The surface this binder covers is a patch of β-strands, their neighboring loops and the start of a helix on the PH domain of human Arf-GAP with coiled-coil, ANK repeat and PH domain-containing protein 1.

Target sequence: GLVMEGHLFKRASNAFKTWSRRWFTIQSNQLVYQKKYKDPVTVVVDDLRLCTVKLCPDSERRFCFEVVSTSKSCLLQADSERLLQLWVSAVQSSIA

The starting minibinder has 93 residues: GGVNDAGDPYLEFDSAEEMVAYVERKRRRRGKRLSRRQRELLRFFVRELKRQDPDNAIIFVINDPEYAEFETPEDRMLAFMVRDAERARRRQQ

Folding the sequences together gives this model.
Amino acid sequence: GLVMEGHLFKRASNAFKTWSRRWFTIQSNQLVYQKKYKDPVTVVVDDLRLCTVKLCPDSERRFCFEVVSTSKSCLLQADSERLLQLWVSAVQSSIA
Amino acid sequence: GGVNDAGDPYLEFDSAEEMVAYVERKRRRRGKRLSRRQRELLRFFVRELKRQDPDNAIIFVINDPEYAEFETPEDRMLAFMVRDAERARRRQQ
Repeated sequence: GLVMEGHLFKRASNAFKTWSRRWFTIQSNQLVYQKKYKDPVTVVVDDLRLCTVKLCPDSERRFCFEVVSTSKSCLLQADSERLLQLWVSAVQSSIA
Repeated sequence: GGVNDAGDPYLEFDSAEEMVAYVERKRRRRGKRLSRRQRELLRFFVRELKRQDPDNAIIFVINDPEYAEFETPEDRMLAFMVRDAERARRRQQ
């Protein structure tokens, strides 16, 4: 079932260091996002049980965490320390 | 738009094209046109961003101190795109 959802800032994998704001959802052991609520989803991690989560204390931006899968990593930023902890916990619980 | 975790306002665009269109529109209302060089760099910015990231949505933090020398948000965004395009072009050489 649904584990967590909400907005996160996502760093794009490009040379321009751009960020975007997307609606993210953890459901069915997947991490997905969409431009708007109910738009088609993009799968970031297809199986969270095979990933790790890393806090990013050295990042220039606060409240950042990284979800690292076997094929790629995704740098994300929550809106607050509380939301960071909730997101990290949600990812970790999907790993277990 | 909205406000980030530090209280800084930001603008959000679904694509690089949207950001360029916003800058052109806002500057046109002030009677300002892009130079030939600026247009070329913005076309490169859009092309390269789309190539590297097909989902090229962008946020821009309006009061970013790196661009504080420019008075308006649209001029700050123009500087962002031009400078990033210049840096990326140099790396390809």

All structures and effects on binding here come from computation, not measurement. Each design makes replacements in the parent sequence, the best binder up to that point.

What happens with D5T and Q52Y together? Binder loop residue Asp5 rests on target Phe63 and Asp79, while Gln52, in helix 2, touches target Asn14 and hydrogen-bonds to the Ala15 backbone. Predicted affinity is about the same, and neither is kept. Thr5 bonds to the target's Asp79 backbone but leaves Phe63, Tyr52 loses the Ala15 bond, and links to target Arg21 and Lys35 disappear elsewhere. Gains and losses may cancel.

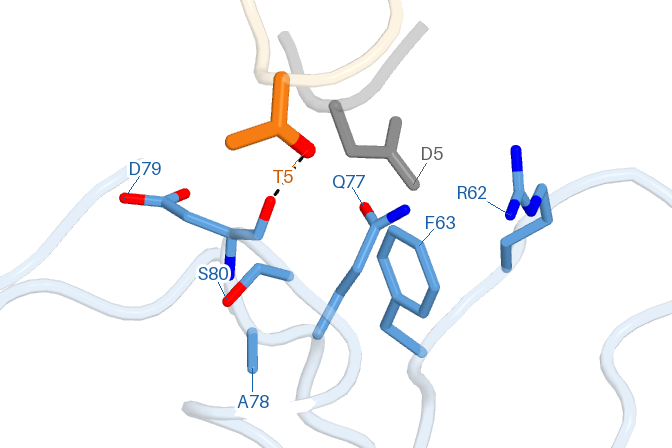
D5T is shown with the old side chain gray, the new one orange, and target residues, including Phe63 and Asp79, blue. Throughout, dashed lines are the polar contacts of just the one model drawn; the description keeps to bonds found in a majority of the models.

How does L49V fare, given that this helix 2 leucine lies against target Asn14 and Phe16? Predicted affinity is lower, so leucine stays. No reliable bound structure emerges, but valine is shorter and less suited to a helix, which may loosen the packing.

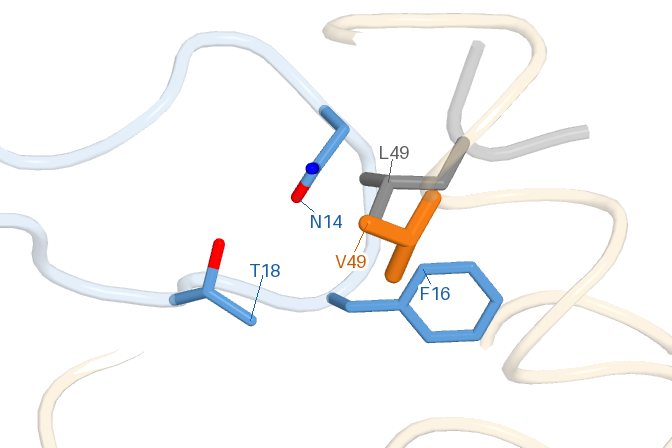
L49V is shown with target Asn14, Phe16 and Thr18.

Binder Phe45, on the same helix, also meets target Phe16; what does F45I do? It is expected to hurt and is dropped. The new contacts are uncertain, though isoleucine plausibly fits the target's ring less well than another aromatic ring does.

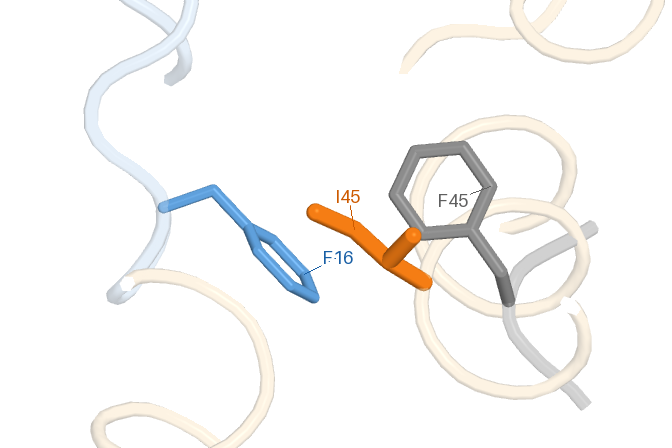
F45I appears beside target Phe16.

What about L49H, which puts histidine where leucine touches target Asn14 and Phe16? Predicted affinity decreases, and the parent sequence stands. The binder cannot be placed with confidence; this version of the interface may depend on leucine's nonpolar packing.

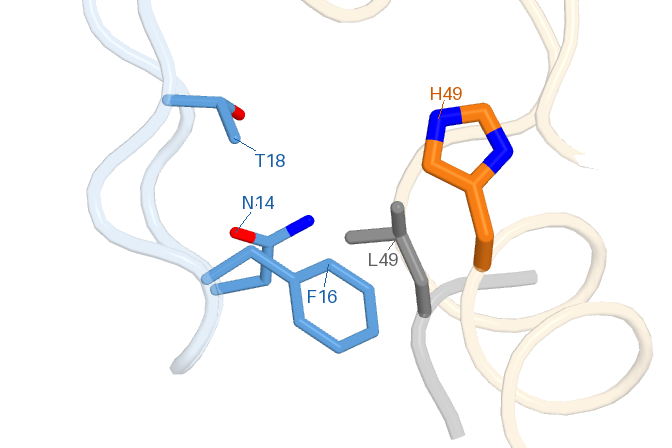
L49H is drawn with target Asn14, Phe16 and Thr18.

What follows from I58V and I59M in strand 3? Binder Ile58 only grazes target Trp19 and Ser20, whereas Ile59 contacts both, plus Phe9, and pairs its backbone with Trp19. The combination is computed to be unfavorable and is discarded. There is no dependable structure to inspect. Methionine's length might disturb the strand pairing, but either replacement could be responsible.

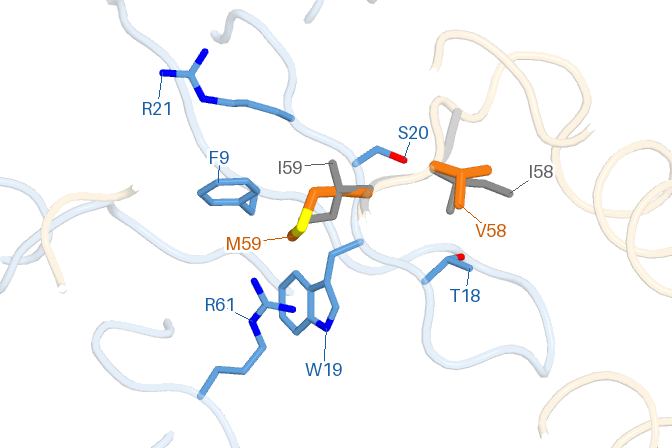
I58V and I59M are shown near target Phe9, Trp19 and Ser20.

Binder Phe45 and Glu48 both lean on target Phe16 from helix 2, so how do F45Q and E48V fare together? They bring a predicted loss and are not kept. The binding geometry is unresolved. Losing the aromatic ring is a plausible cause, as with F45I, although Val48 may contribute.

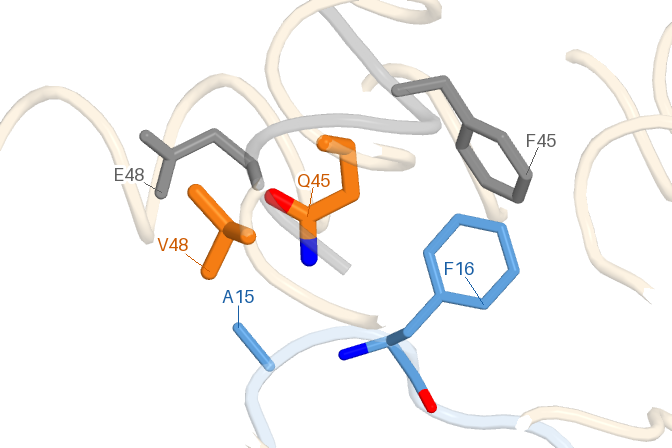
F45Q and E48V appear with target Ala15 and Phe16.

What does V61Q do at a strand 3 position with no consistent target contact? Predicted affinity is much higher, and this design becomes the parent sequence. Gln61 lightly brushes target Phe9, Arg61 and Gln77. Elsewhere, binder Asp53 gains a hydrogen bond to target Asn14, and binder Glu66 nears the like-charged target Glu60. A longer, polar side chain may suit this partly polar patch, though such light contacts hardly explain the size of the effect.

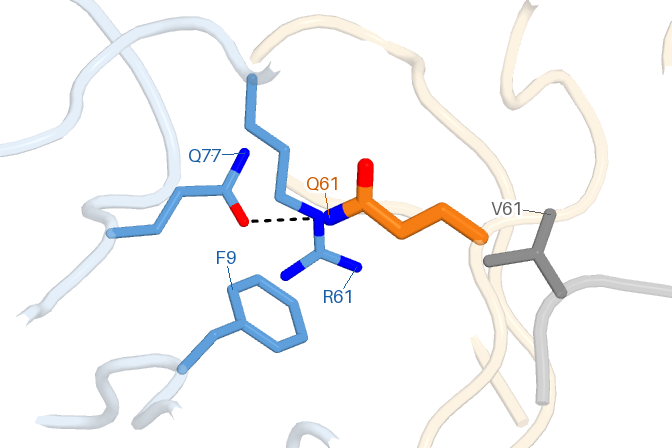
V61Q is shown with target Phe9, Arg61 and Gln77.

How does I59A fare, where isoleucine contacts target Phe9, Trp19, Ser20 and Arg21? Predicted affinity increases, and the replacement is carried forward. Ala59 still touches target Phe9 and Ser20 and keeps the backbone hydrogen bond to Trp19. A small side chain probably lets the paired strands settle together more comfortably.

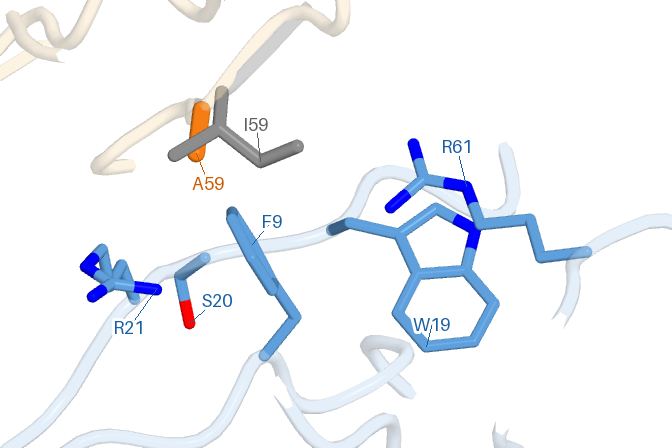
I59A is drawn near target Phe9, Trp19, Ser20 and Arg21.

Binder Glu12, in strand 2, lies against target Arg21; what comes of E12P? The result is a large predicted loss, so glutamate stays. Pro12 makes no lasting target contact, and binder Leu49 loses touch with target Asn14. Proline restricts the backbone and lacks an amide hydrogen, so it likely distorts the strand.

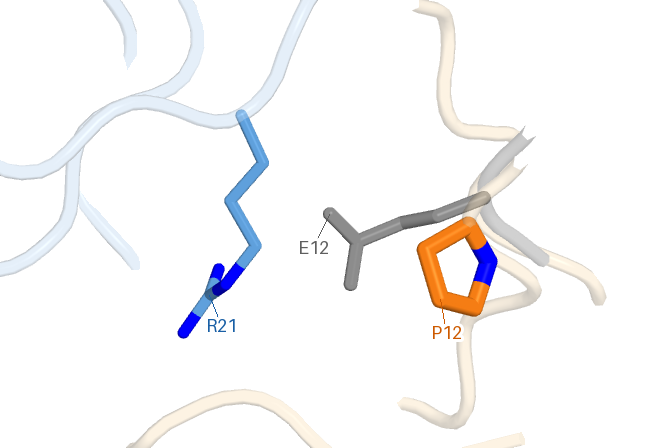
E12P appears beside target Arg21.

What do D53L and D84S do together? Binder loop residue Asp53 skims target Ala12 and Asn14, and Asp84, in helix 3, touches target Phe16. Predicted affinity hardly moves, and neither is adopted. Leu53 sits more fully against Ala12 and Asn14, Ser84 still meets Phe16, and binder Gln61 engages target Arg61 and Gln77. Added contacts evidently need not bring a predicted gain.

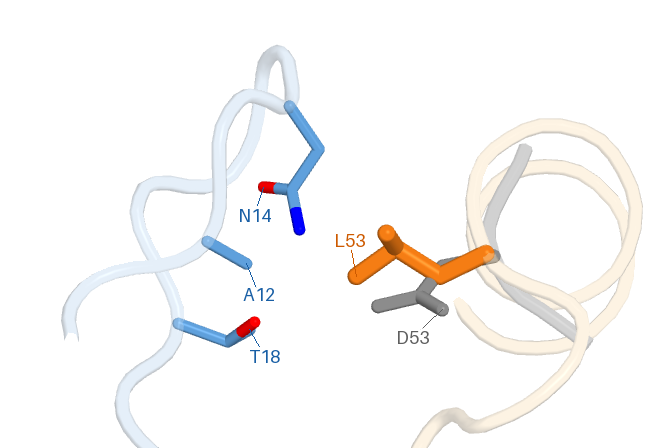
D53L is shown with target Ala12, Asn14 and Thr18.

And E12Q, which removes the charge from the glutamate beside target Arg21? It is computed to be neutral, leaving the parent sequence as it is. Gln12 keeps the contact and bonds to Arg21's backbone. Binder Asp5 and Gln61 gain hydrogen bonds, while binder Ala6 loses its hold on target Phe63 and Asp79. Taken with E12P, this suggests that backbone shape matters more here than charge.

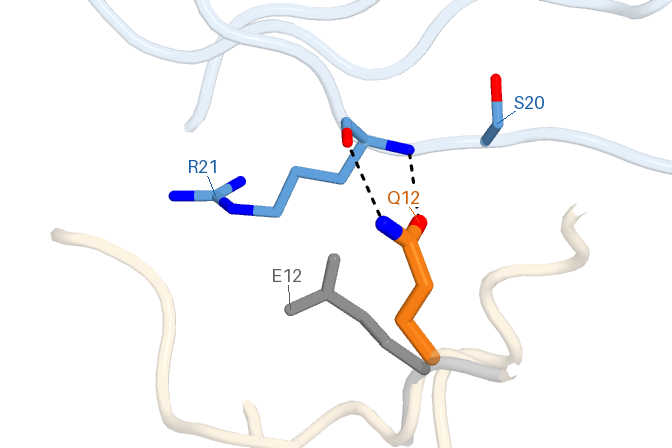
E12Q is drawn with target Ser20 and Arg21.

Binder Tyr10, in strand 2, rests on target Phe9 and Arg21 and hydrogen-bonds to the latter; how does Y10R fare? Predicted affinity decreases sharply, and tyrosine is retained. No trustworthy bound arrangement is found. The likely reason is that arginine removes aromatic packing while placing a positive charge next to the target's own.

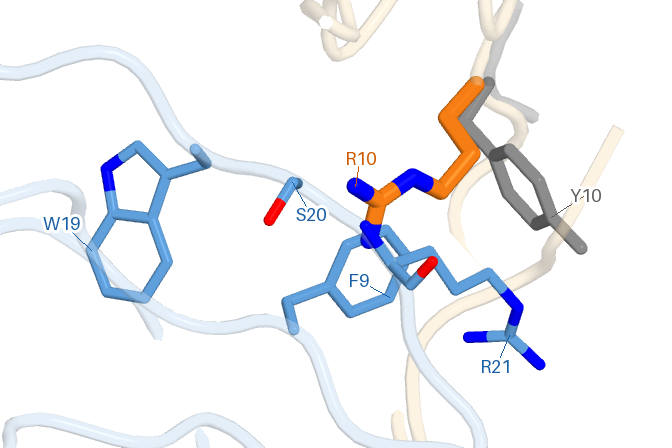
Y10R is overlaid on the parent sequence's pose, with target Phe9, Trp19, Ser20 and Arg21.

What results from D5E with D84R, when binder Asp5 sits against the like-charged target Asp79 and binder Asp84 touches target Phe16? The pair is expected to help, and both are carried forward. Glu5 contacts target Asp79, Ser80 and Leu83, hydrogen-bonds to Ser80 and forms a salt bridge with Arg82. Arg84 rests on target Phe16 and bonds to its backbone. Longer reach may benefit both positions, but their contributions cannot be separated.

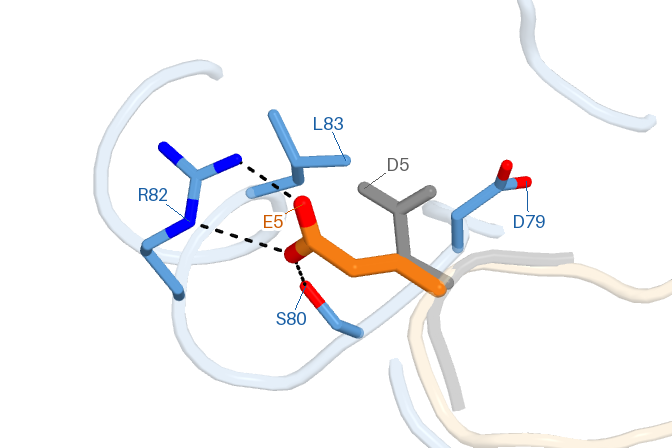
D5E appears with target Asp79, Ser80, Arg82 and Leu83.

How does N4T fare in strand 1, where asparagine touches target Asp79 and hydrogen-bonds to its backbone? It is computed to be favorable and joins the parent sequence. Thr4 keeps both interactions and adds contact with target Phe9, whose ring may suit its methyl group. Binder Gln61 also engages target Phe9, Arg61 and Gln77, while binder Glu5 leaves target Asp79.

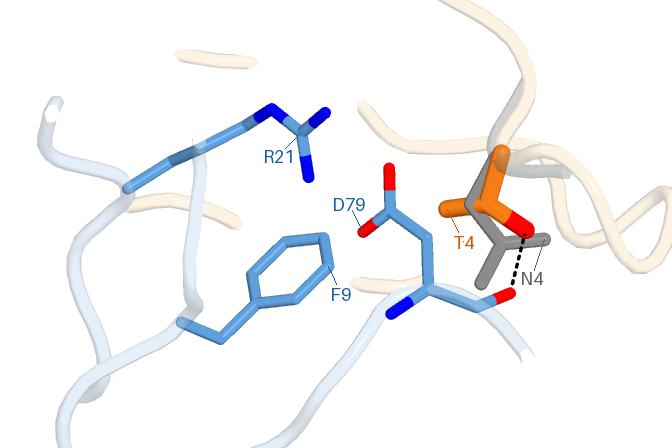
N4T is shown with target Phe9, Arg21 and Asp79.

Binder Ile58 now lies against target Thr18; what does I58L do? Predicted affinity is essentially unchanged, and isoleucine stays. Leu58 makes the same contact, suggesting that either nonpolar shape fits.

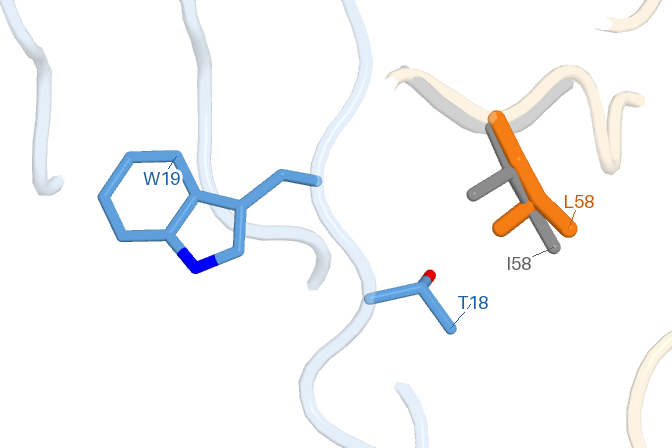
I58L is drawn with target Thr18 and Trp19.

What about A59K, where alanine touches target Phe9 and Ser20 and pairs with the Trp19 backbone? Predicted affinity is lower, so alanine remains. Lys59 keeps the pairing and bonds to target Gln77, but approaches the positive target Arg61, and binder Gln61 loses its contacts with target Phe9, Arg61 and Gln77. Crowding and repulsion probably outweigh the new bond.

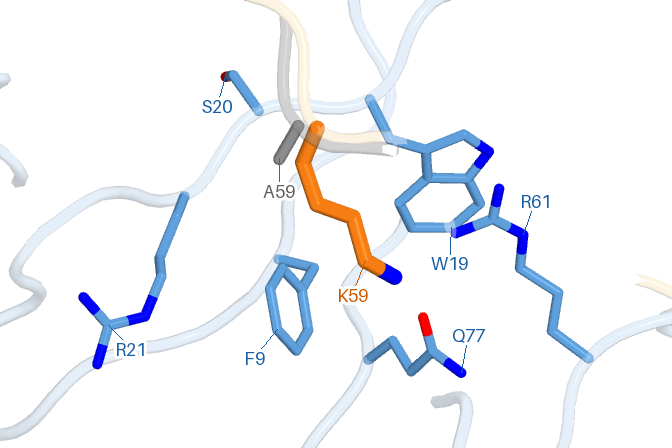
A59K appears near target Phe9, Trp19, Arg61 and Gln77.

How does L49H fare in the current parent sequence, where leucine contacts target Asn14, Phe16 and Thr18? Predicted affinity stays about level, and the replacement is not adopted. His49 hydrogen-bonds to target Asn14 and Thr18 and lies against Phe16 and Thr18, while binder Asp64 nears the like-charged target Glu60. The same replacement gave a predicted loss earlier; perhaps better anchoring elsewhere now lets histidine trade some packing for hydrogen bonds.

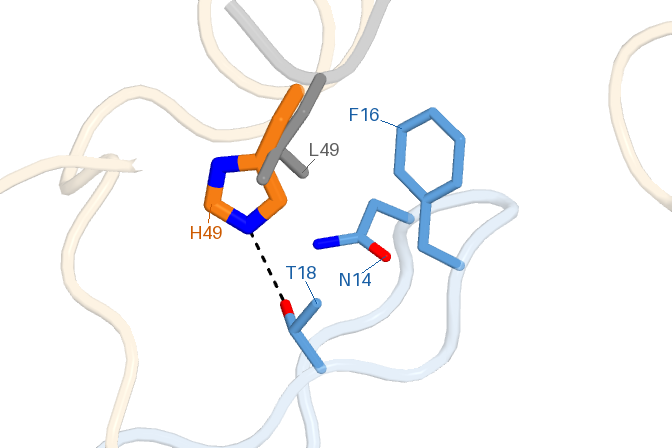
L49H is shown among target Asn14, Phe16 and Thr18.

The best design overall carries N4T, D5E, I59A, V61Q and D84R, and its predicted affinity is much higher than that of the start.

Its sequence is: GGVTEAGDPYLEFDSAEEMVAYVERKRRRRGKRLSRRQRELLRFFVRELKRQDPDNAIAFQINDPEYAEFETPEDRMLAFMVRRAERARRRQQ

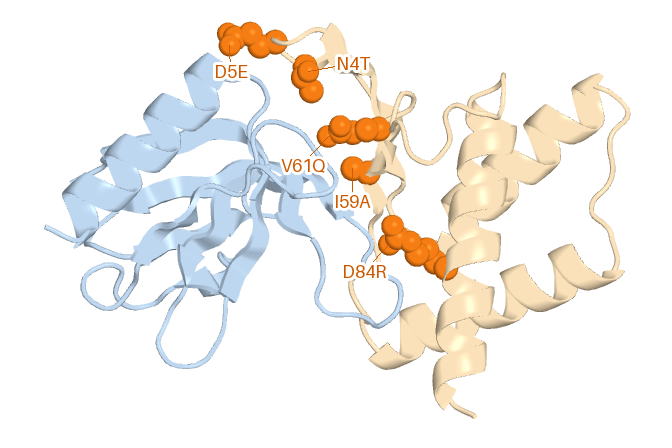
The final complex shows the target in pale blue and the binder in pale orange, with side chains that differ from the start as orange spheres.

The predictions favor a binder that surrounds target Phe16 with helical side chains, including an aromatic ring at position 45 and leucine at 49, where histidine is tolerated only in the later design. Along the target's strands, they favor binder Tyr10 against target Phe9 and Arg21, a small residue at 59 whose backbone pairs with target Trp19, and glutamine at 61 reaching target Gln77. Near target Asp79, threonine is preferred at binder position 4. Binder Glu5 and Arg84 are favored as a pair, and in the final model they form salt bridges with target Arg82 and Glu60, respectively.

Conservative replacements at binder positions 12 and 58 appear acceptable. The predictions argue against proline at 12, arginine at 10, lysine at 59, valine at 49 and losing the ring at 45.